User: The target is DNA-directed RNA polymerases II and V subunit 8A-like, from Cucurbita.

Target sequence: MVELLFDDIFKIERLNPDGKKFDKVTRIEAKSEKFDMFMHLDINTEIYNLKEGEKFSMALAPTLNLDGTPDTGYFLQGNRKSLADRYEYVMHGKLFRISESSGHGGKAEIDASFGGLLMMLKGDPSHCSKFELDQRLFLLIRKV

Starting binder: GPPPPLTEEEKEEVIELIMEFLRNRFPERDEKEFEEMKERLKSMTPEEVEKDADTFGLLISYGPGTKEKRIEMAKEIVKKQ

The two are predicted to dock like this:
């Protein structure tokens, strides 16, 4: 079974928190239950509808292969079983920034881009140890 | 055949598009953080910058037409942000 980079349940607290409307994209603001992570995440709401107060499970994975073997870049190949089969919304992207505040109660910030849809994940660094700068990853969502 | 890689001038132009895209999406971030990202991009090869732009949805490494056309389209993508 593939080892996930991150796995938690998020509750959506706000939509478009900056008051800006983006064409076909909604920025959600959410808080996670297990690791108390704060997240901004851009979603294509034409194809996947999320609303304030809803909860969703989110996983970050280095590969969709269930055996954990590296992704070769051939998505939707033939009859392969995929981690994506367990989720409702999947994006492929790149982790492009890892930052850690050195102040009291330091926080880690993790940024990824999924073809221009951005994730910012913020919280205790102890929950962010599996992330590597410039790694390719999948973001997977299902409603719970 | 595939179009040639970005020239150094085109690479710099694409880097500025990436930076503008990020500044628009993170308006509250410290300028120091953007300066660090820009320096990382400047250290990349033209081919690496093309692929990095694509991760932000700017479609420089692949997409229709010439690299010049793709850069024009990327400008429109950033403008809509």
């Amino acid at each position: 079974m593939v080892e996930l980079l991150f796995d938690d349940i998020f509750k959506i607290e706000r939509l478009n928190p900056d008051g800006k409307k983006f064409d076909k994209v909604t920025r959600i603001e959410a808080k996670s239950e297990k690791f108390d992570m704060f997240m901004h995440l851009d979603i294509n709401t034409e194809i996947y509808n999320l609303k304030e107060g809803e909860k969703f499970s989110m996983a970050l994975a280095p590969t969709l292969n269930l055996d954990g073997t590296p992704d070769t870049g051939y998505f939707l190949q033939g009859n392969r079983k995929s981690l994506a089969d367990r989720y409702e919304y999947v994006m492929h992207g790149k982790l492009f920034r890892i930052s850690e505040s050195s102040g009291h109660g330091g926080k880690a910030e993790i940024d990824a881009s999924f073809g221009g849809l951005l994730m910012m994940l913020k919280g205790d660094p102890s929950h962010c140890s599996k992330f590597e700068l410039d790694q390719r990853l999948f973001l997977l969502i299902r409603k719970v | 055949g595939p179009p040639p890689p970005l020239t150094e001038e085109e690479k710099e132009e694409v880097i500025e598009l990436i930076m503008e895209f990020l500044r628009n999406r993170f308006p509250e971030r410290d300028e120091k953080e953007f300066e660090e990202m820009k320096e990382r991009l400047k250290s990349m090869t033209p081919e690496e910058v093309e692929k990095d732009a694509d991760t932000f949805g700017l479609l420089i490494s692949y997409g229709p037409g010439t690299k010049e056309k793709r850069i024009e389209m990327a400008k429109e993508i950033v403008k809509k942000q």

All structures and outcomes here are a structural model's predictions, plausible but unverified by experiment.

Would the F56Y variant be a stronger or a weaker candidate for binding the target?

Model: Much weaker, the model suggests, and it finds no reliable placement. F56, in the binder's third helix, rests against the target's F96 and S113. Tyrosine adds only a hydroxyl, so this spot may lack room or a polar partner for it.

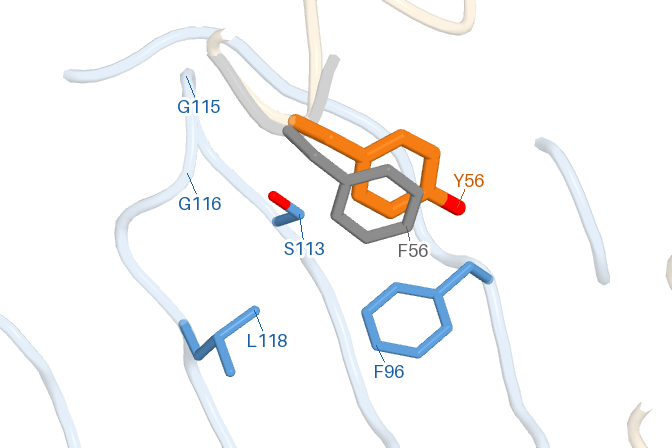
F56Y near the target's F96, S113 and L118, with the old side chain gray, the new one orange and target residues blue. In every panel, a dashed line is a polar contact in that particular model; a bond that most other predictions lack is treated as absent in the text.

User: After E33R, T55S and Q81N, how well does this binder bind?

Model: Probably far less well, with no clear docking position. E33, in the second helix, forms a salt bridge with the target's R97, which arginine could repel. Serine lacks a methyl group that may help T55 lean on the target's K94, while terminal Q81 only grazes the target. Their effects can't be separated.

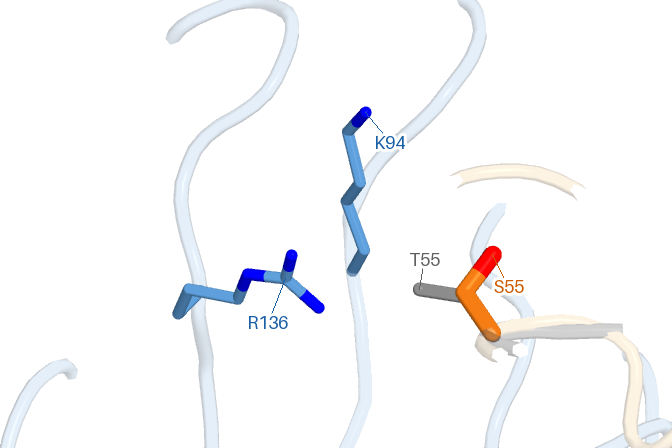
T55S overlaid on the earlier pose, beside the target's K94 and R136.

User: Could you help me understand how F21L affects recognition of the target?

Model: Predicted recognition improves, making this the running best. In the first helix, F21 touches the target's G116 and L118, and leucine keeps only L118. The binder's R25 now also lies against the target's R27, and its F56 against L118, so the smaller side chain may let its neighbours settle closer.

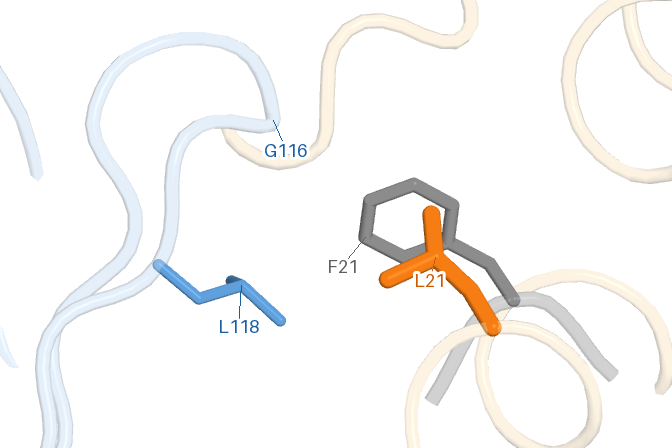
F21L beside the target's G116 and L118.

User: Does the variant with R25E and T55H hold on to the target more tightly?

Model: Seemingly not; its predicted grip loosens greatly, and its position becomes uncertain. R25, in the first helix, pairs with the target's D42, so glutamate would put two acids together. Histidine might also crowd the spot where the backbone of the binder's T55 hydrogen-bonds to the target's S113, G115 and G116.

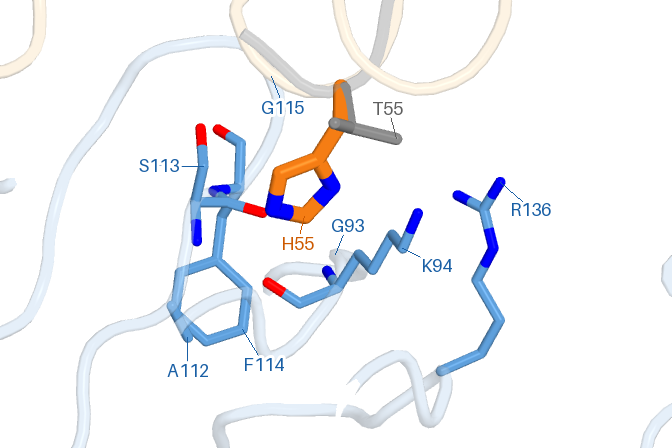
T55H overlaid on the earlier pose, near the target's K94, S113 and G115.

User: Would F26R, K51R and T55D together make a stronger or a weaker candidate?

Model: A far weaker one is predicted, without a dependable pose. The binder's loop residue F26 covers the target's greasy L118 and M120, T55 sits against its K94, and K51 has no lasting contact. Two interface positions become charged at once, but the contacts don't identify a cause.

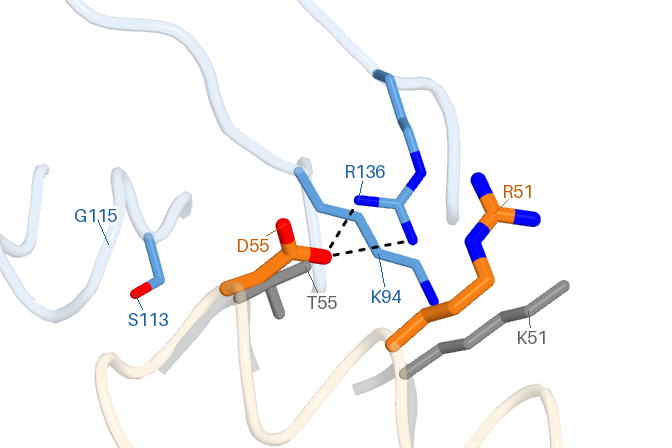
T55D and K51R near the target's K94, S113 and R136.

User: How well does the binder bind after D52T and T55D?

Model: Probably better than before, and this becomes the running best. Position 52 gives up its salt bridge to the target's K94, but D55 forms bridges to both K94 and R136 while keeping threonine's backbone hydrogen bonds. The acid seems better placed one turn along the third helix, though neither replacement is tested alone.

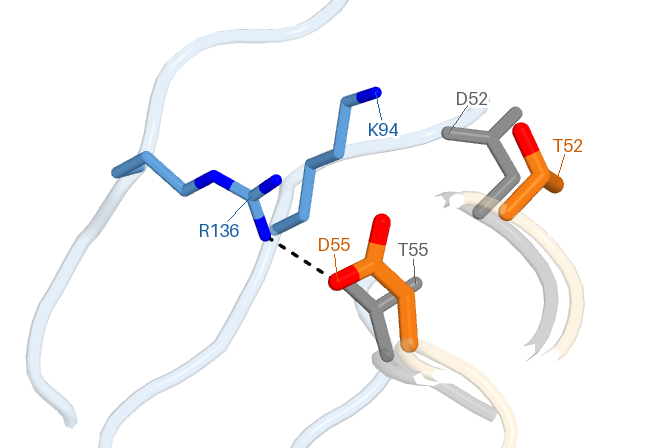
T55D and D52T beside the target's K94 and R136.

User: I wonder what R29K, E50L and D55T do to recognition.

Model: Predicted recognition suffers badly, leaving no convincing complex. The binder's loop residue R29 bridges the target's E109 and D111, and lysine may span them less well. E50 has no regular partner. With D52 already gone, D55T leaves neither position with an acid for the target's K94, which could contribute.

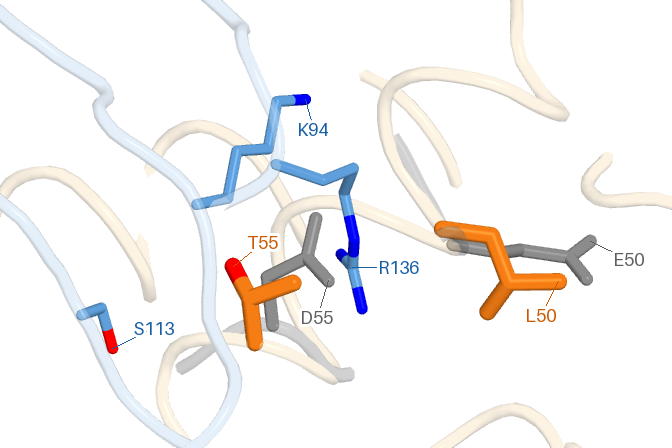
D55T and E50L near the target's K94, S113 and R136.

User: Does the E33M, R40M and G57L variant hold on more tightly?

Model: Seemingly not; the modelled grip is far looser and the placement unresolved. The methionines remove two salt bridges from the second helix, E33 to the target's R97 and R40 to its D134, along with R40's hydrogen bond to the target's F96 backbone. Leucine also adds bulk where the binder's G57 skims the target's G115 and G116. Any of these could matter.

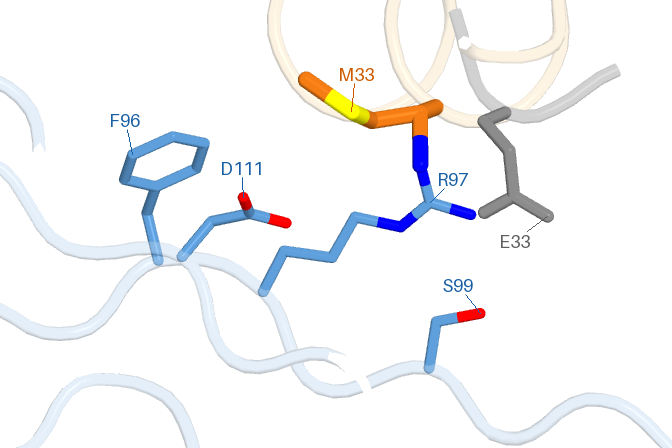
E33M near the target's R97, S99 and D111.

User: Is the variant with F26R and M37F a stronger or a weaker candidate?

Model: Much weaker, it seems, as the model can't settle on a pose. The binder loses the ring that covers the target's L118 and M120, and flexible M37, lying against the target's F96, becomes a rigid ring. The contacts don't show whether one change or the pairing is responsible.

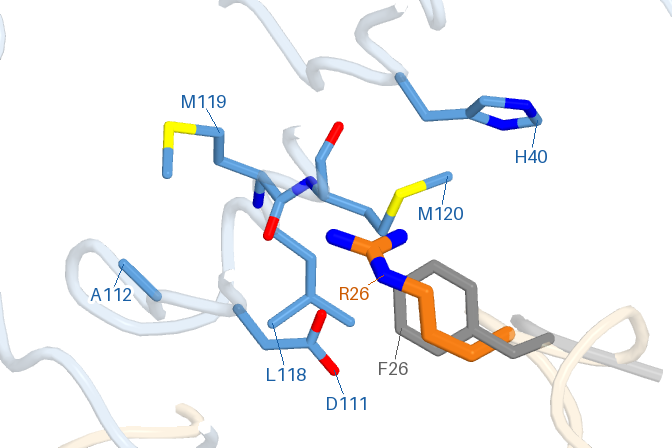
F26R overlaid on the earlier pose, near the target's D111, L118 and M120.

User: After R25Q alone, how well does it bind?

Model: Probably far less well, with no trustworthy pose. R25 lies along the target's R27 and L118 and forms a salt bridge with its D42. Glutamine is shorter and neutral, so arginine's reach and charge appear to be worth the repulsion from R27.

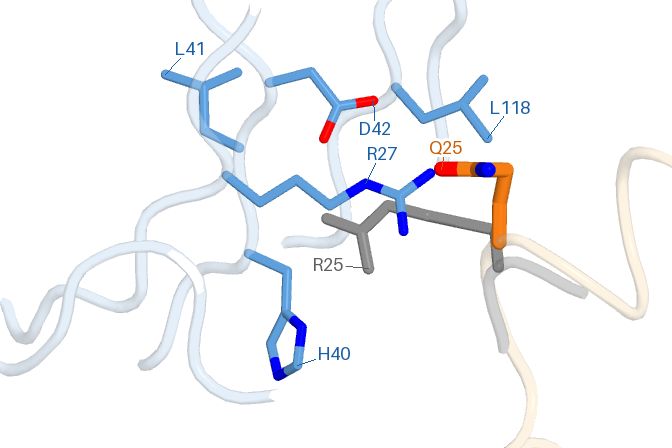
R25Q overlaid on the earlier pose, near the target's R27, D42 and L118.

User: How do D55T, F56M and G57D affect recognition?

Model: Predicted recognition suffers, although the binder still docks. T55 touches the target's K94 and F96 but loses the salt bridges to K94 and R136 and the backbone bonds to G115 and G116. M56 keeps only the target's F96, where the ring also reaches S113 and L118. D57 gains a firmer contact with the target's G115, apparently too little to compensate.

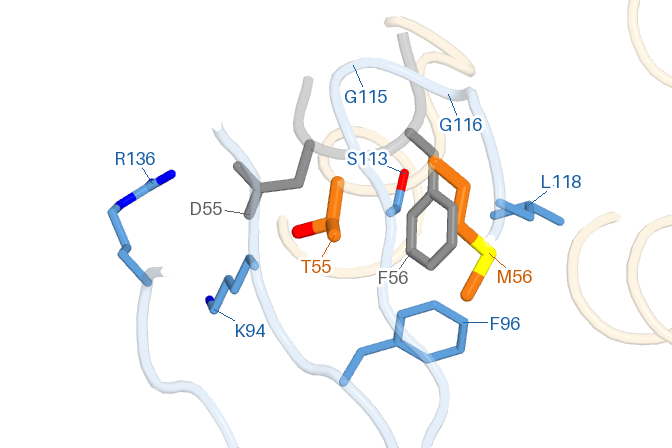
D55T and F56M near the target's K94, F96, L118 and R136.

User: Does the L22W, R29M and D55N variant grip more tightly?

Model: Seemingly not; its predicted hold weakens sharply, and no pose stands out. Tryptophan may be too bulky where the first helix's L22 meets the target's F96. The other replacements neutralise R29, partner of the target's E109 and D111, and D55, partner of its K94 and R136.

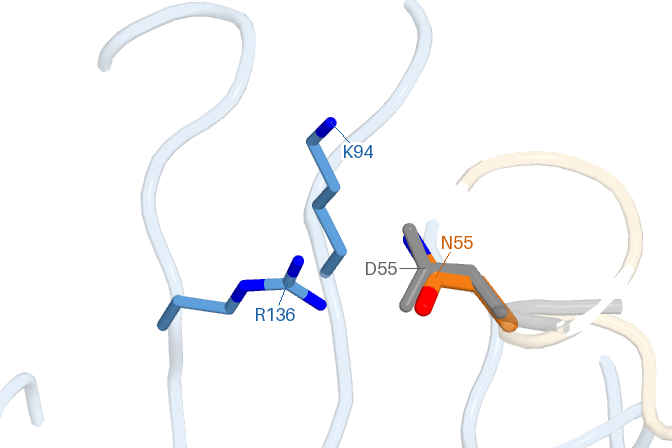
D55N overlaid on the earlier pose, beside the target's K94 and R136.

User: Would R25E, E33S and D54E give a stronger or a weaker candidate?

Model: Far weaker, by prediction, with the docking left in doubt. Glutamate at 25 again faces the target's acidic D42, and serine at 33 can't form a salt bridge with its R97. The binder's D54 has no consistent contact, so the two lost bridges are the likelier explanation.

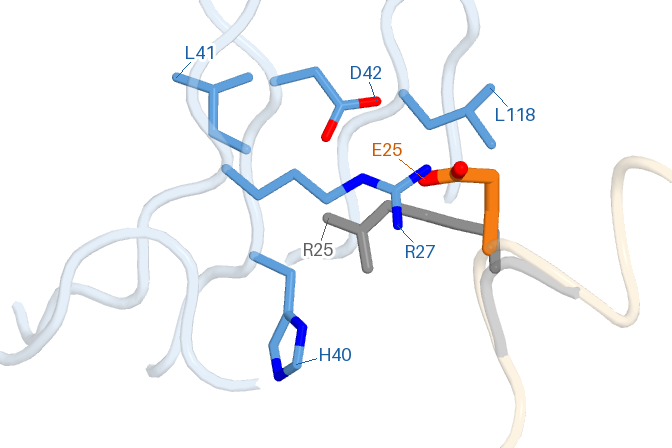
R25E overlaid on the earlier pose, near the target's R27, D42 and L118.

User: How well does it bind after L21F, M37Y and K51R?

Model: Probably better, and the variant becomes the running best. L21 by now only brushes the target's L118, whereas the restored phenylalanine meets both G116 and L118. Y37 takes over methionine's contact with the target's F96, perhaps benefiting from ring against ring, and R51 has no steady partner. The credit can't be divided, but since leucine helped earlier, the preference at 21 may depend on its surroundings.

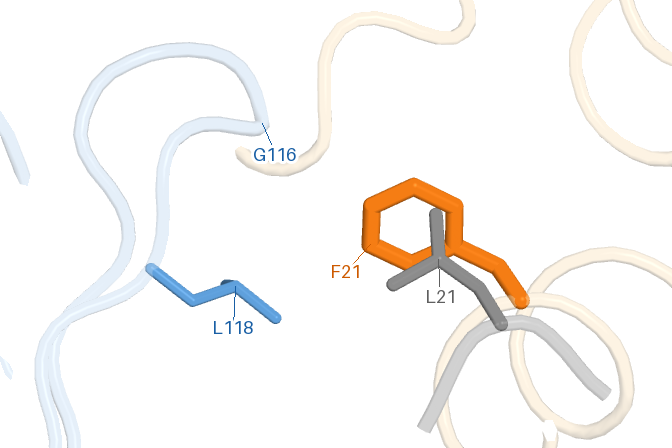
L21F beside the target's G116 and L118.

User: Could you explain the effect of R25L, E33S and F56W on recognition?

Model: Modelled recognition falls steeply, and the binder has no clear resting place. Leucine can't reproduce R25's salt bridge to the target's D42 or its hydrogen bond to the G116 backbone. Serine drops the bridge to the target's R97, and tryptophan may overfill F56's space among the target's F96, S113 and L118.

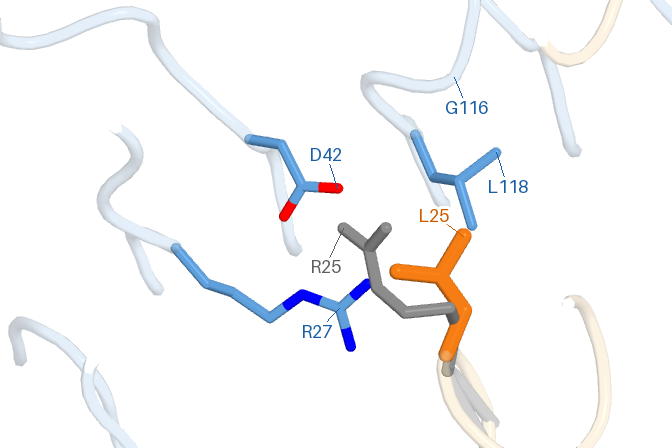
R25L overlaid on the earlier pose, near the target's R27, D42 and G116.

User: Does the R25Q, F26M and Y37S variant hold on more tightly?

Model: Seemingly not; the computed grip is much looser, with no secure pose. R25Q, already damaging alone, removes the bridge to the target's D42. The binder also loses two rings, F26 from the target's L118 and M120 and Y37 from its F96, though their cost is unclear.

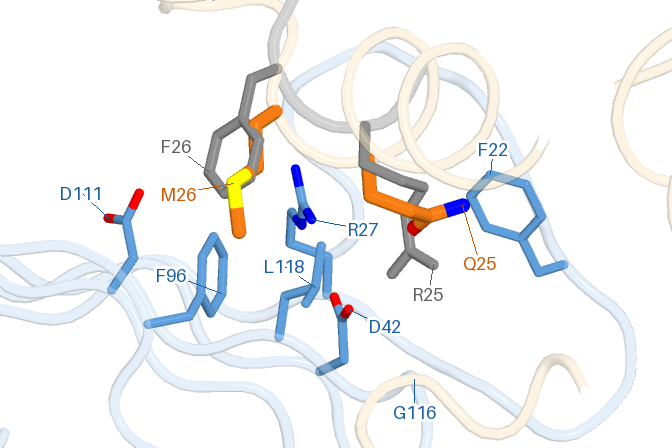
R25Q and F26M overlaid on the earlier pose, near the target's R27, D42 and L118.

User: Is the F26R, E50A and M73E variant stronger or weaker as a candidate?

Model: Stronger, the prediction suggests, and it becomes the running best. R26 gives up the target's M120 but stays against L118 and adds a salt bridge to D111. Positions 50 and 73 make no sustained target contact before or after, so that bridge is a plausible, unisolated cause. F26R also appears in two much poorer variants, so its value seems to depend on the rest of the binder.

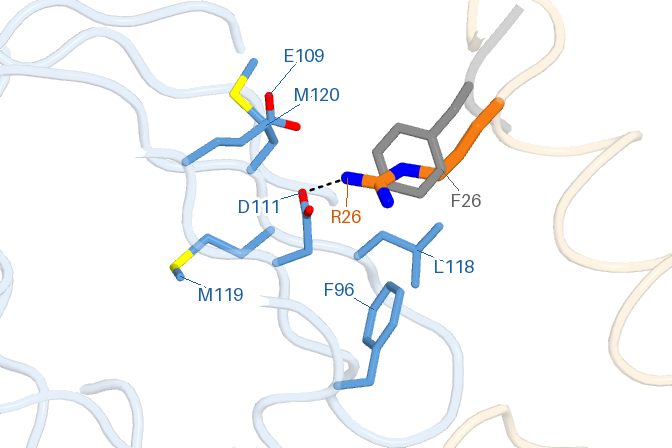
F26R near the target's D111, L118 and M120.

User: After D30P and Y37F, how well does it bind?

Model: Probably about as well as before, so the running best stays. Loop position 30 has no steady target contact either way, and the binder's R26 gains a hydrogen bond to the target's M119 backbone without evident benefit. F37 rests on the target's F96 just as Y37 does, suggesting that the hydroxyl adds little.

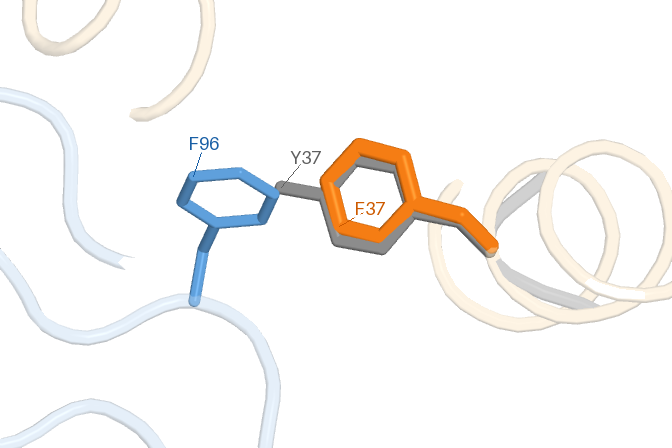
Y37F beside the target's F96.

User: Which design is best overall, and what does this target want from a binder?

Model: The best carries F26R, M37Y, E50A, K51R, D52T, T55D and M73E. It is predicted to bind far better than the start, with a confidently modelled interface.

Final binder: GPPPPLTEEEKEEVIELIMEFLRNRRPERDEKEFEEYKERLKSMTPEEVARTADDFGLLISYGPGTKEKRIEEAKEIVKKQ

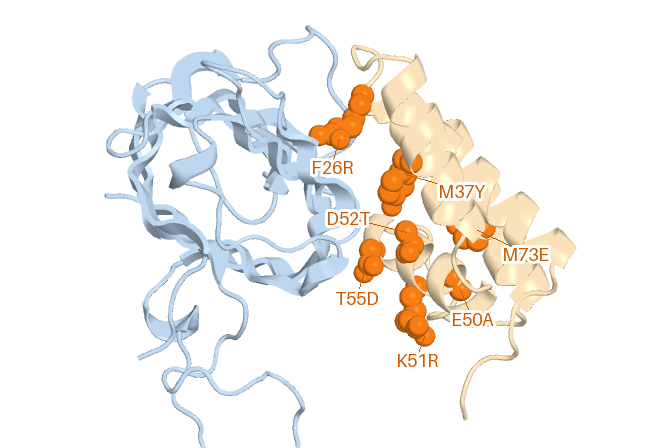
The whole final complex, with the target pale blue, the binder pale orange and side chains that differ from the start as orange spheres.

The predictions favor a hydrophobic centre surrounded by matched charges. The binder's L22, Y37 and F56 gather around the target's F96, with F56 also reaching L118. Position 37 accepts either tyrosine or phenylalanine in the final setting, and position 21, near the target's G116 and L118, takes phenylalanine or leucine depending on context.

Around that centre, they favor binder arginines at 25 for the target's D42, at 29 for E109 and D111, at 40 for D134 and, in the final setting, at 26 for D111. Acids suit 33, facing the target's R97, and 55, near its K94 and R136, where the binder's backbone also bonds to S113, G115 and G116.

The clearest things to avoid are R25Q and F56Y, each predicted to be very costly alone. Removing the charges at 29, 33, 40 or 55, or putting tryptophan at 22 or 56, also looks risky, though that evidence comes only from combined replacements.